The target is a PIN domain-containing protein.

Target sequence: MKVLLDSHAVYWWTIGSDRLSLTARSLIEDKANTILVSAVSFYELDNKMRLKKLDLKPQELRAAVSASGLQTLAITDLHAELAAAFEWDHRDPWDRILAAQARLEHCALVSVDGAFDAVLHKRVW

Starting minibinder sequence: VKAWELITPEDVREAKEIARKQMLIMMRWAGNTEPTPAALEYYEAAVARILRQRGRKKLEELQ

Here is the predicted structure of the unmutated complex.
């Protein structure tokens, strides 16, 4: 199954945190799954590192993604178009792009945030 | 007193064990039986991060 991680899930996986749900960890650890990390999450996490809001370095994040064999997912113009078009009161541009990516790439979204249920059929936590 | 001065040998052992366990999980998912350069880079960065966090926490507890 194809799975897209939200930024919190990527962060908690990178640092080995218990805040990552057992379901999310099981999905990431199942070799039958393709696990995707969006460019959105790299931006959000790198931005928080730059602002000193996370005690993590960009190199550790990239090394974790590489060491885990996680696949990176670029943002396309089709992702941006759907993100803008959603009839969804959620205004966060990064969440809207993630939702569009999950839909267009046919992914289950790993996220604790129930707001995604307004536009996605498969959110897992 | 600086945060790093509060780090004990036990802190170092525990940080290494935490980082090693996570690295091994990542390697197993990727299908690797030997550490890749990326896995070793993750391990070293994770040890450093964990020790910084512990030193900071101990310093806050003193103040």
């Amino acid at each position: 199954m194809k799975v897209l991680l939200d930024s919190h899930a990527v962060y908690w996986w990178t640092i080995g945190s218990d805040r990552l749900s057992l379901t999310a960890r099981s999905l990431i650890e199942d070799k039958a799954n393709t696990i995707l990390v969006s460019a959105v999450s790299f931006y959000e996490l790198d931005n928080k590192m730059r602002l000193k809001k996370l005690d993590l370095k960009p190199q550790e994040l990239r090394a974790a993604v590489s060491a885990s064999g996680l696949q990176t997912l670029a943002i396309t113009d089709l992702h941006a178009e759907l993100a803008a078009a959603f009839e969804w009161d959620h205004r966060d541009p990064w969440d809207r792009i993630l939702a569009a990516q999950a839909r267009l790439e046919h992914c289950a979204l790993v996220s604790v945030d129930g707001a995604f249920d307004a536009v996605l059929h498969k959110r897992v936590w | 007193v600086k945060a790093w001065e509060l780090i004990t040998p036990e802190d170092v052992r525990e940080a290494k064990e935490i980082a090693r366990k996570q690295m091994l999980i990542m390697m197993r998912w990727a299908g690797n039986t030997e550490p890749t350069p990326a896995a070793l880079e993750y391990y070293e960065a994770a040890v450093a991060r964990i020790l910084r966090q512990r030193g900071r926490k101990k310093l806050e507890e003193l103040q």

All structures and effects described here are computed by a structural model, so they are plausible but untested by experiment.

The first design makes three swaps in the binder's second helix: alanine 45 to glutamine, arginine 49 to glutamine and arginine 52 to alanine. Ala45 rests against target Glu60, while Arg49 and Arg52 form salt bridges with target Glu60 and Asp55, respectively. The swaps are predicted to diminish binding greatly, so the starting sequence remains the working design. The binder shifts to another site, its new glutamines hydrogen bonding to target His121 and the backbone of Asp117 and Leu120. Losing the arginines may remove its attraction to the original acidic patch.

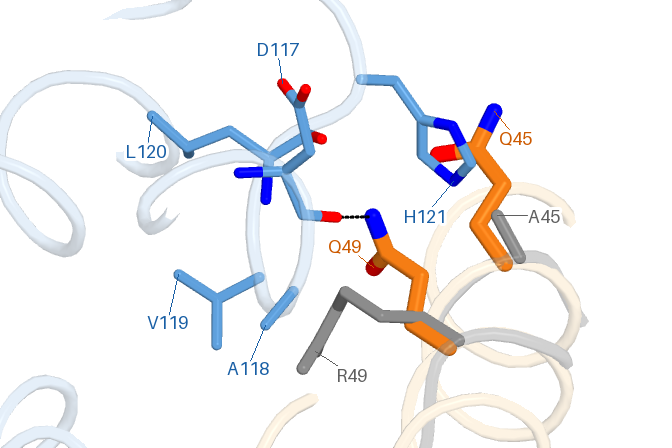
Arginine 49 to glutamine and alanine 45 to glutamine near target Asp117, Leu120 and His121, with the old binder overlaid on the new pose, old side chains gray, new ones orange and target residues blue. In every panel, a dashed line is a polar contact in that particular model; some don't hold up in repeat predictions, and the text doesn't count them.

The next design changes isoleucine 25 to glutamate, tyrosine 42 to histidine and arginine 52 to methionine. Ile25 touches target Trp13 and Glu29, and Arg52 pairs with target Asp55. Tyr42 lies against target Thr14, Glu60, Ala63 and Ala64 and hydrogen bonds to the Thr14 backbone. By the model, this design is far less likely to bind, and it is dropped. No reliable bound arrangement emerges. One possible cause is repulsion between the new glutamate and target Glu29.

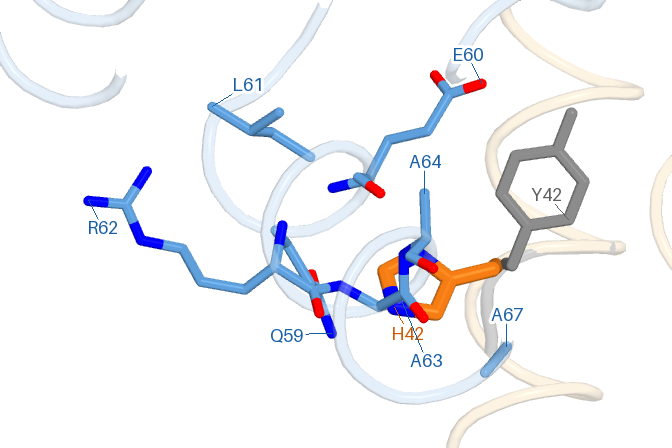
Tyrosine 42 to histidine, overlaid on the earlier pose, near target Glu60, Ala63 and Ala64.

Glutamine 22 to tryptophan comes with methionine 27 to lysine and tyrosine 42 to valine. Gln22 hydrogen bonds to the backbone of target Trp13, Met27 grazes target Ala67, and Tyr42 sits between target Thr14 and Ala64. Predicted binding diminishes sharply, and the working design stands. The model cannot place this binder with confidence. Valine is probably too short to replace the ring, and tryptophan may crowd its site.

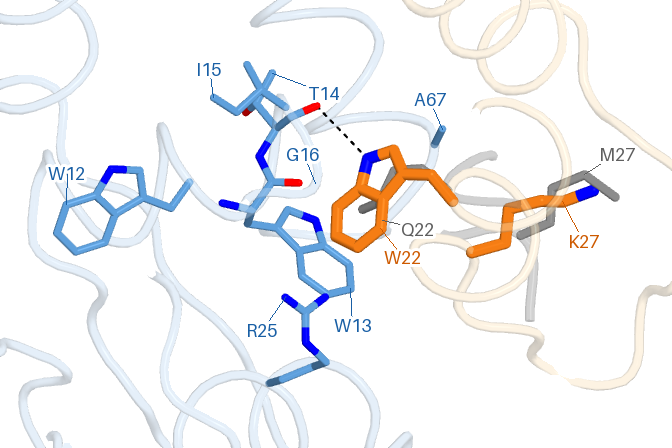
Glutamine 22 to tryptophan and methionine 27 to lysine, with target Trp13, Gly16 and Ala67.

Another design pairs tryptophan 29 to phenylalanine with alanine 46 to serine. Trp29, in the first helix, covers target Ile28 through Lys31, Ile35 and Ser68, and hydrogen bonds to the Ser68 backbone. Ala46 only brushes target Glu60. Predicted binding is essentially unchanged, and neither swap is kept. Phenylalanine touches the same residues without the hydrogen bond, which suggests that this bond contributes little.

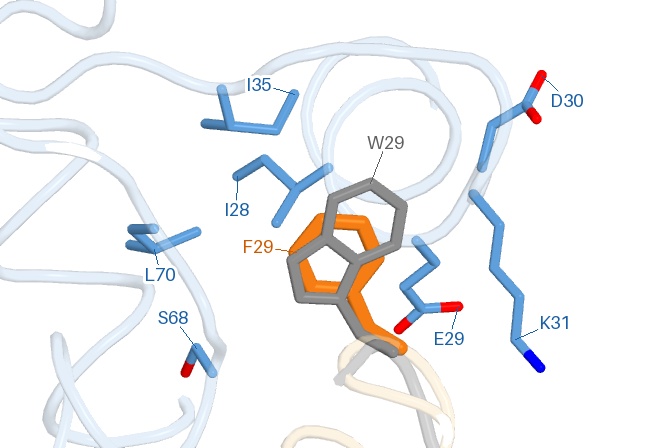
Tryptophan 29 to phenylalanine among target Ile28, Lys31, Ile35 and Ser68.

Next come methionine 26 to phenylalanine, alanine 46 to valine and arginine 56 to histidine. Met26 nestles among target Trp13, Thr14, Ala64, Ala67 and Ser68, Ala46 is near target Glu60, and Arg56 forms a salt bridge with target Asp55. The model finds binding much less likely, and the swaps are discarded. Phe26 misses target Thr14, His56 has no lasting contact, and binder Gln22 loses its hydrogen bond. A rigid ring may fit poorly where flexible methionine can adapt, though the lost salt bridge could also matter.

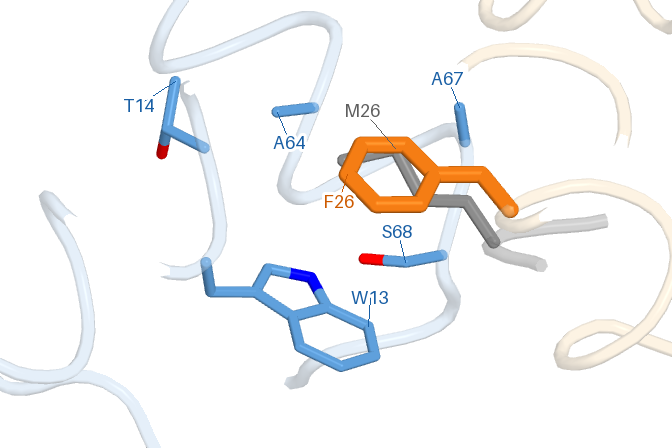
Methionine 26 to phenylalanine among target Trp13, Thr14, Ala64, Ala67 and Ser68.

Glutamate 41 to threonine, tyrosine 42 to phenylalanine and arginine 49 to leucine all alter the second helix. Glu41 hydrogen bonds to target Gln59 and Tyr42 to target Thr14, while Arg49 pairs with target Glu60 and touches Ile15, Asp55 and Leu56. Together they are predicted to diminish binding severely and are not kept. The binder finds no dependable position, perhaps because each swap removes a polar link that helps align the helix.

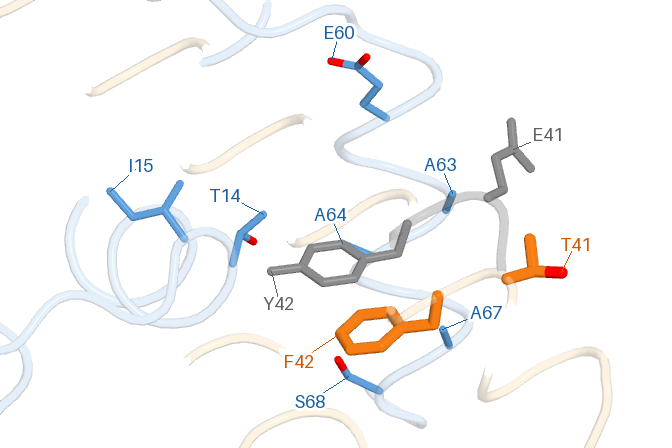
Tyrosine 42 to phenylalanine and glutamate 41 to threonine, with target Thr14, Glu60 and Ala63.

The following design combines glutamine 22 to serine with glutamate 41 to tyrosine. The old residues hydrogen bond to the target's Trp13 backbone and Gln59, respectively. It is far less likely to bind, by the model, and is set aside. Both bonds vanish, although Tyr41 still lies against target Gln59 and Ala63, and binder Ile25 and Trp29 also lose some contacts. Serine seems too short to reach the target backbone.

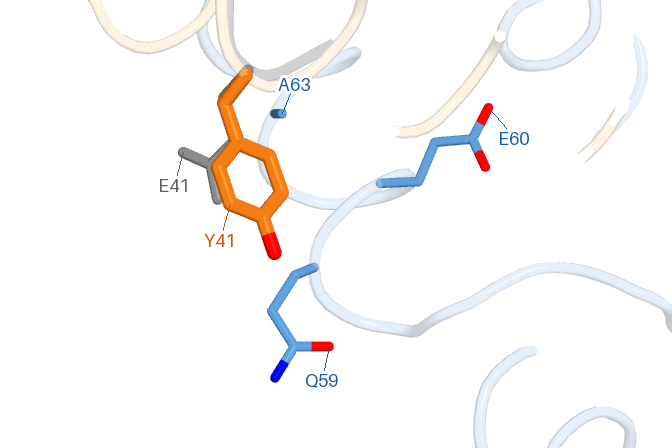
Glutamate 41 to tyrosine beside target Gln59, Glu60 and Ala63.

Alanine 38 to tyrosine is tried with glutamate 41 to aspartate. Ala38 sits against target Ser66 and Ala67, and Glu41 reaches target Gln59 and Ala63. The pair greatly diminishes predicted binding, leaving the working design in place. The modelled complex is too uncertain to show contacts. A bulky ring may hold the binder and target helices apart, and aspartate may fall short of target Gln59.

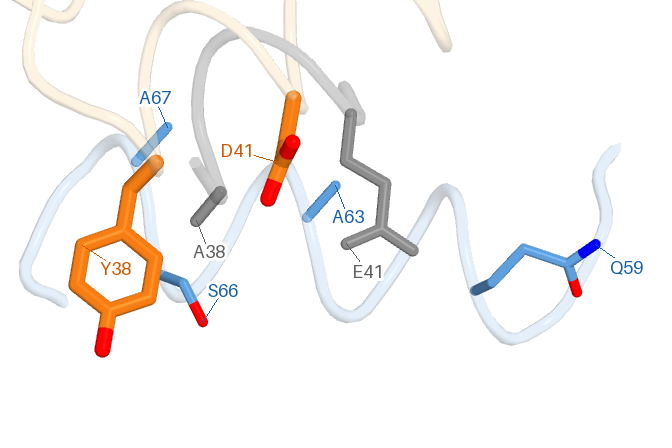
Alanine 38 to tyrosine and glutamate 41 to aspartate, with target Gln59, Ala63, Ser66 and Ala67.

Glutamine 22 to arginine is tried with alanine 45 to leucine. Gln22 bonds to the target's Trp13 backbone and touches Gly16, and Ala45 meets target Glu60. The pair is predicted to boost binding, and this becomes the working design. Arg22 keeps both contacts and also lies against target Trp13, while Leu45 extends to target Gln59. Binder Trp29 loses its hydrogen bond and its contacts with target Asp30 and Lys31. The added packing probably outweighs those losses, but either swap could be responsible.

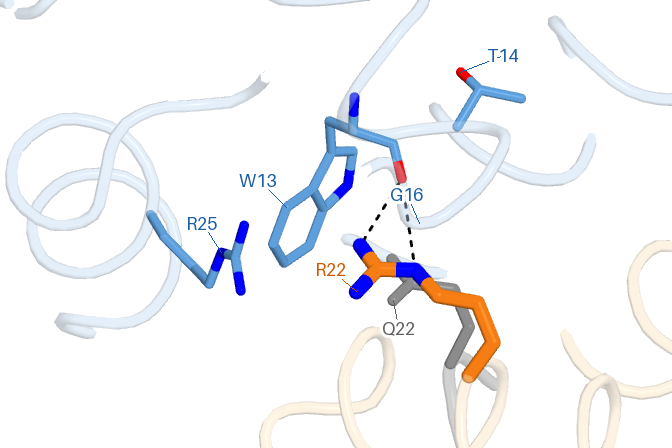
Glutamine 22 to arginine beside target Trp13, Thr14 and Gly16.

On this new background come alanine 38 to glutamate, alanine 46 to serine and arginine 56 to tryptophan. Ala38 touches target Ser66 and Ala67, Ala46 skims target Glu60, and Arg56 pairs with target Asp55. Binding is less likely, by the model, so none is retained. Glu38 keeps only the Ser66 contact, and Trp56 finds no stable partner. Poorer packing and the missing salt bridge may both contribute.

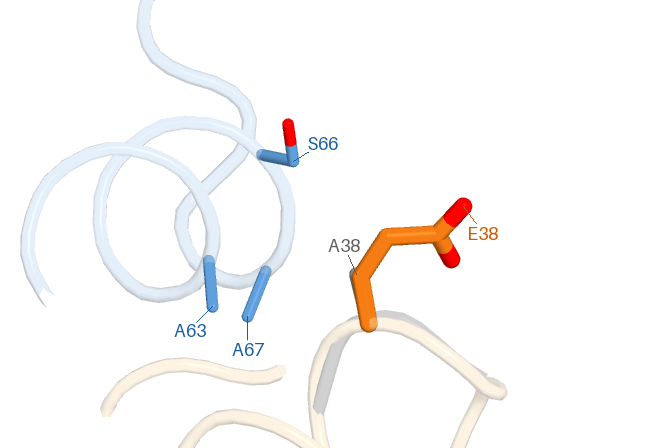
Alanine 38 to glutamate facing target Ala63, Ser66 and Ala67.

The next swaps are arginine 22 to threonine, alanine 39 to serine and tyrosine 42 to tryptophan. Arg22 and Tyr42 bond to the target backbone at Trp13 and Thr14, and Ala39 lightly touches target Ala67. They are predicted to diminish binding strongly and are dropped. Trp42 keeps the hydrogen bond but loses its packing against Thr14, and Thr22 merely grazes target Gly16. As with serine, a short side chain at position 22 appears to lack the necessary reach.

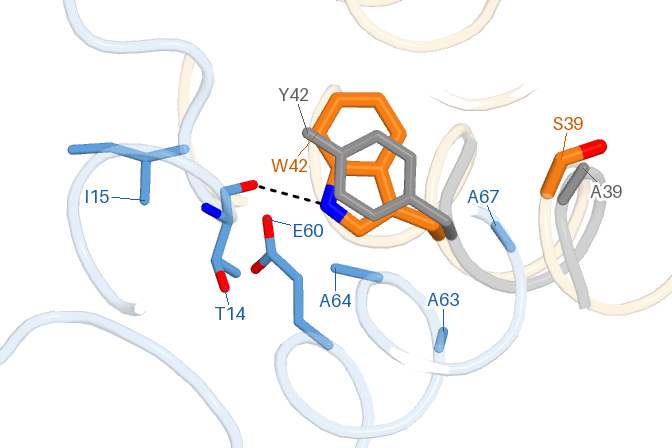
Tyrosine 42 to tryptophan and alanine 39 to serine, with target Thr14, Glu60, Ala64 and Ala67.

Arginine 28 to glutamate joins alanine 38 to proline and arginine 52 to lysine. Binder Arg28 hydrogen bonds to the target's Ile28 backbone and touches Glu29, Ala38 faces target Ser66 and Ala67, and Arg52 pairs with target Asp55. The model makes this design much less likely to bind, and the working design stays. Glu28 has a backbone hydrogen bond with target Lys31, Pro38 retains alanine's contacts, and Lys52 loses the salt bridge. An acid near target Glu29 may be repelled, and proline may strain the helix.

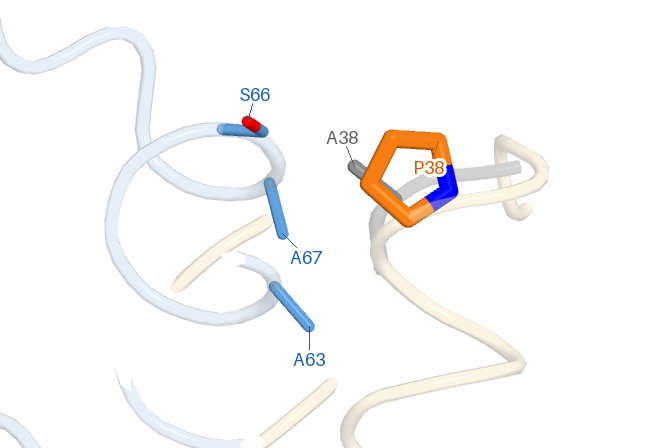
Alanine 38 to proline facing target Ala63, Ser66 and Ala67.

Another design changes tryptophan 29 to arginine, leucine 45 to alanine and alanine 48 to glutamate. In the working design, neither Trp29 nor Ala48 holds a consistent contact, while Leu45 touches target Gln59 and Glu60. This design is more likely to bind, by the model, and all three swaps pass into the working design. Arg29 hydrogen bonds to the target backbone at Ile28 and Asn33 and lies against Glu29 and Leu70. Binder Ala30 now meets target Ser68, Ala45 keeps only target Glu60, Glu48 has no regular partner, and Arg22 loses its packing against target Trp13. Arginine's ability to donate to several backbone carbonyls is a plausible explanation, though that swap is not tested alone.

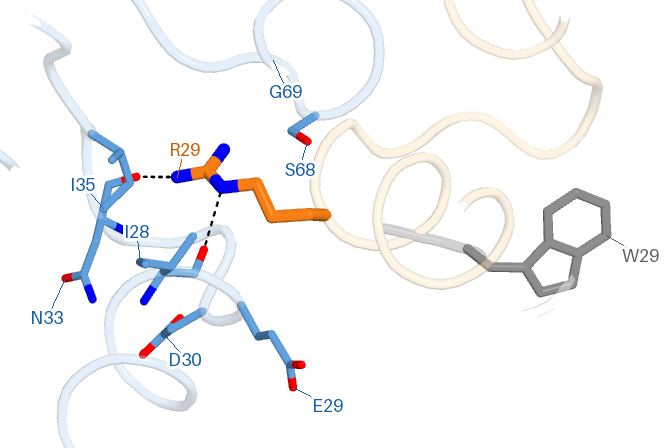
Tryptophan 29 to arginine near target Ile28, Glu29 and Asn33, with the old binder overlaid on the new pose.

Alanine 45 to methionine is then paired with arginine 52 to glutamate. Ala45 touches target Glu60, and Arg52 pairs with target Asp55 but also sits near the positive Lys57. The predicted chance of binding holds level, and the swaps are not adopted. Met45 spreads across target Lys57, Gln59 and Glu60, while Glu52 faces the like charge of Asp55. Extra packing may offset the poorer charge match, or both effects may be small.

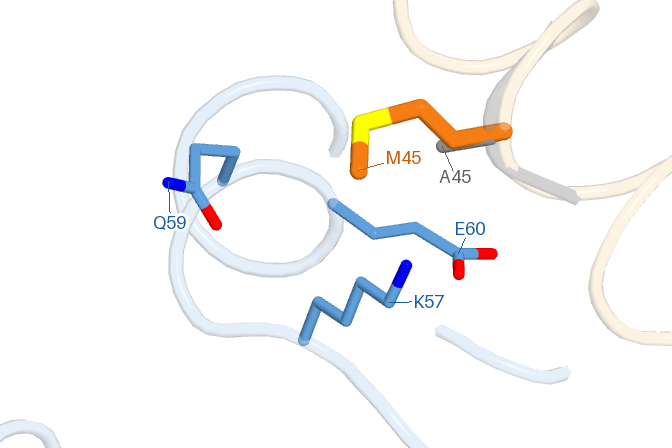
Alanine 45 to methionine beside target Lys57, Gln59 and Glu60.

Glycine 31 to glutamine, in the binder's loop, comes with alanine 39 to valine. The old residues scarcely reach target Lys31 and Ala67, respectively. The model sees little difference in binding, so the working design is unchanged. Both new side chains make fuller contact with those neighbours, but binder Met26 loses target Thr14. Gains at the rim may be balanced by a looser centre.

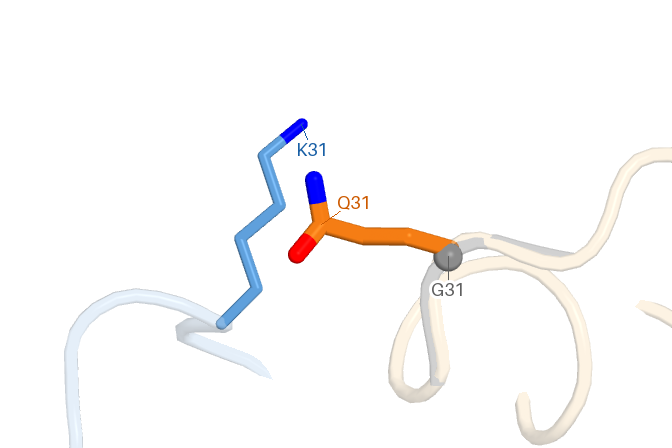
Glycine 31 to glutamine beside target Lys31.

The next design carries methionine 26 to aspartate and arginine 52 to tyrosine. Met26 lies among target Thr14, Ala64, Ala67 and Ser68, and Arg52 bridges to target Asp55. These swaps are predicted to diminish binding steeply and are discarded. No convincing complex forms in the model. Burying a short, charged side chain against alanines is probably costly, and tyrosine cannot replace the salt bridge.

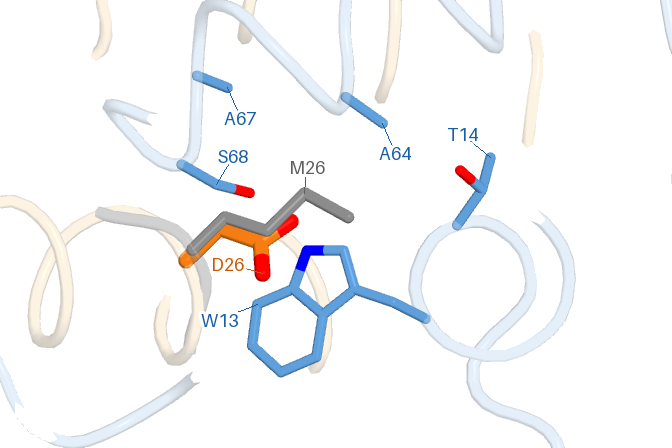
Methionine 26 to aspartate, overlaid on the earlier pose, among target Thr14, Ala64, Ala67 and Ser68.

Glycine 31 to glutamate, alanine 38 to valine and alanine 46 to asparagine follow. Gly31 and Ala46 just brush target Lys31 and Glu60, while Ala38 rests on target Ser66 and Ala67. By the model, the design is less likely to bind, and it is not kept. Glu31 gains a salt bridge with target Lys31, Val38 adds target Ala63, and other polar links appear. Yet binder Met26 and Tyr42 both stop packing against target Thr14, hinting that peripheral gains come at the expense of the central fit.

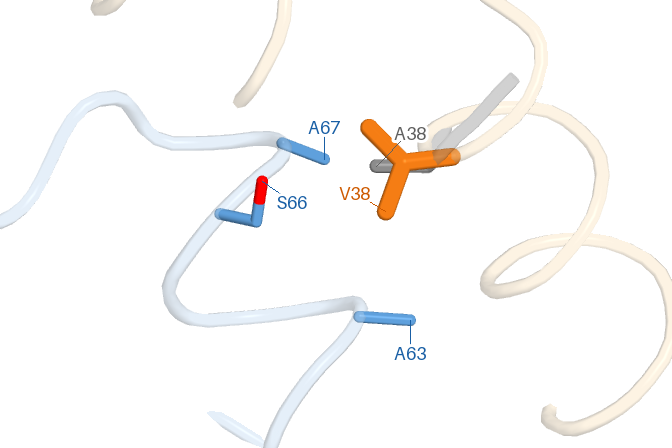
Alanine 38 to valine facing target Ala63, Ser66 and Ala67.

Isoleucine 25 to tyrosine accompanies alanine 39 to lysine. Ile25 touches target Trp13 and Glu29, and Ala39 grazes target Ala67. Binding becomes far less likely in the model, and the working design stands. Tyr25 keeps the same partners, Lys39 leans on Ala67, and more of the first helix meets target Trp13. However, binder Met26 loses target Ala67 and Ser68, and Tyr42 its packing against target Thr14. The larger side chains may tilt the binder out of its seat.

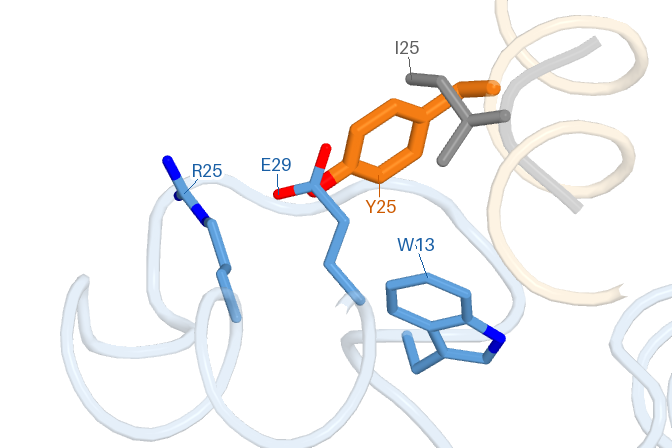
Isoleucine 25 to tyrosine beside target Trp13, Arg25 and Glu29.

Tyrosine 42 to phenylalanine is now combined with arginine 56 to leucine. Tyr42 bonds to the target's Thr14 backbone and covers Glu60, Ala63 and Ala64, and Arg56 pairs with target Asp55. Predicted binding stays about the same, and the swaps are not carried forward. Phe42 loses Thr14 but keeps its other partners, Leu56 disengages, and binder Glu48 gains a salt bridge with target Lys57. The hydroxyl and the Arg56 bridge seem dispensable here, perhaps because the new bridge compensates. The earlier loss with Phe42 may therefore owe more to the accompanying swaps at positions 41 and 49.

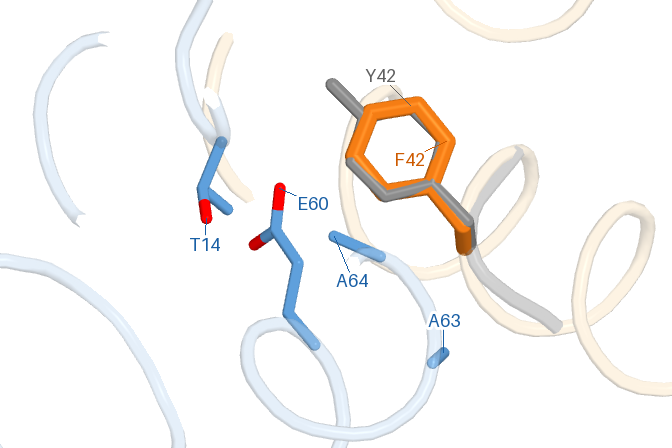
Tyrosine 42 to phenylalanine among target Thr14, Glu60, Ala63 and Ala64.

The best design overall differs from the start by glutamine 22 to arginine, tryptophan 29 to arginine and alanine 48 to glutamate. By the model, it is far more likely to bind than the starting binder, and its interface is predicted with confidence.

Final sequence: VKAWELITPEDVREAKEIARKRMLIMMRRAGNTEPTPAALEYYEAAVERILRQRGRKKLEELQ

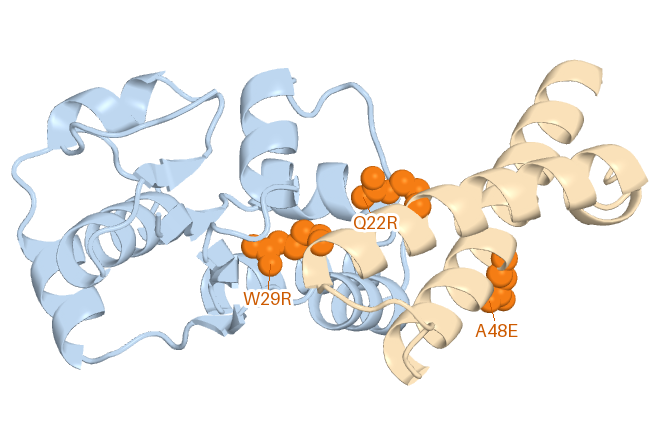
The whole final complex, with the target pale blue, the binder pale orange and the side chains that differ from the start as orange spheres.

Against this target, the predictions favor a snug, largely nonpolar centre flanked by long hydrogen bond donors. On the binder's first helix, that means isoleucine at 25 against target Trp13 and flexible methionine at 26 among target Thr14, Ala64, Ala67 and Ser68. Arginines at 22 and 29 reach the target backbone at Trp13 and at Ile28 and Asn33, respectively.

On the second helix, the predictions favor small alanine at 38, glutamate at 41, and tyrosine at 42, where phenylalanine can also serve. Arginine at 49 complements target Glu60. Arginines at 52 and 56 pair with target Asp55, though each can be lost without predicted harm in some company, and position 45 accepts alanine, leucine or methionine.

Because the swaps come in groups, the cautions for single positions are inferences. The predictions argue against short side chains at 22, acidic or aromatic ones at 25 and 26, anything larger than alanine at 38, and removing the charge at 49. They also give no reward for new contacts at the rim when binder Met26 or Tyr42 loosens its hold on the target.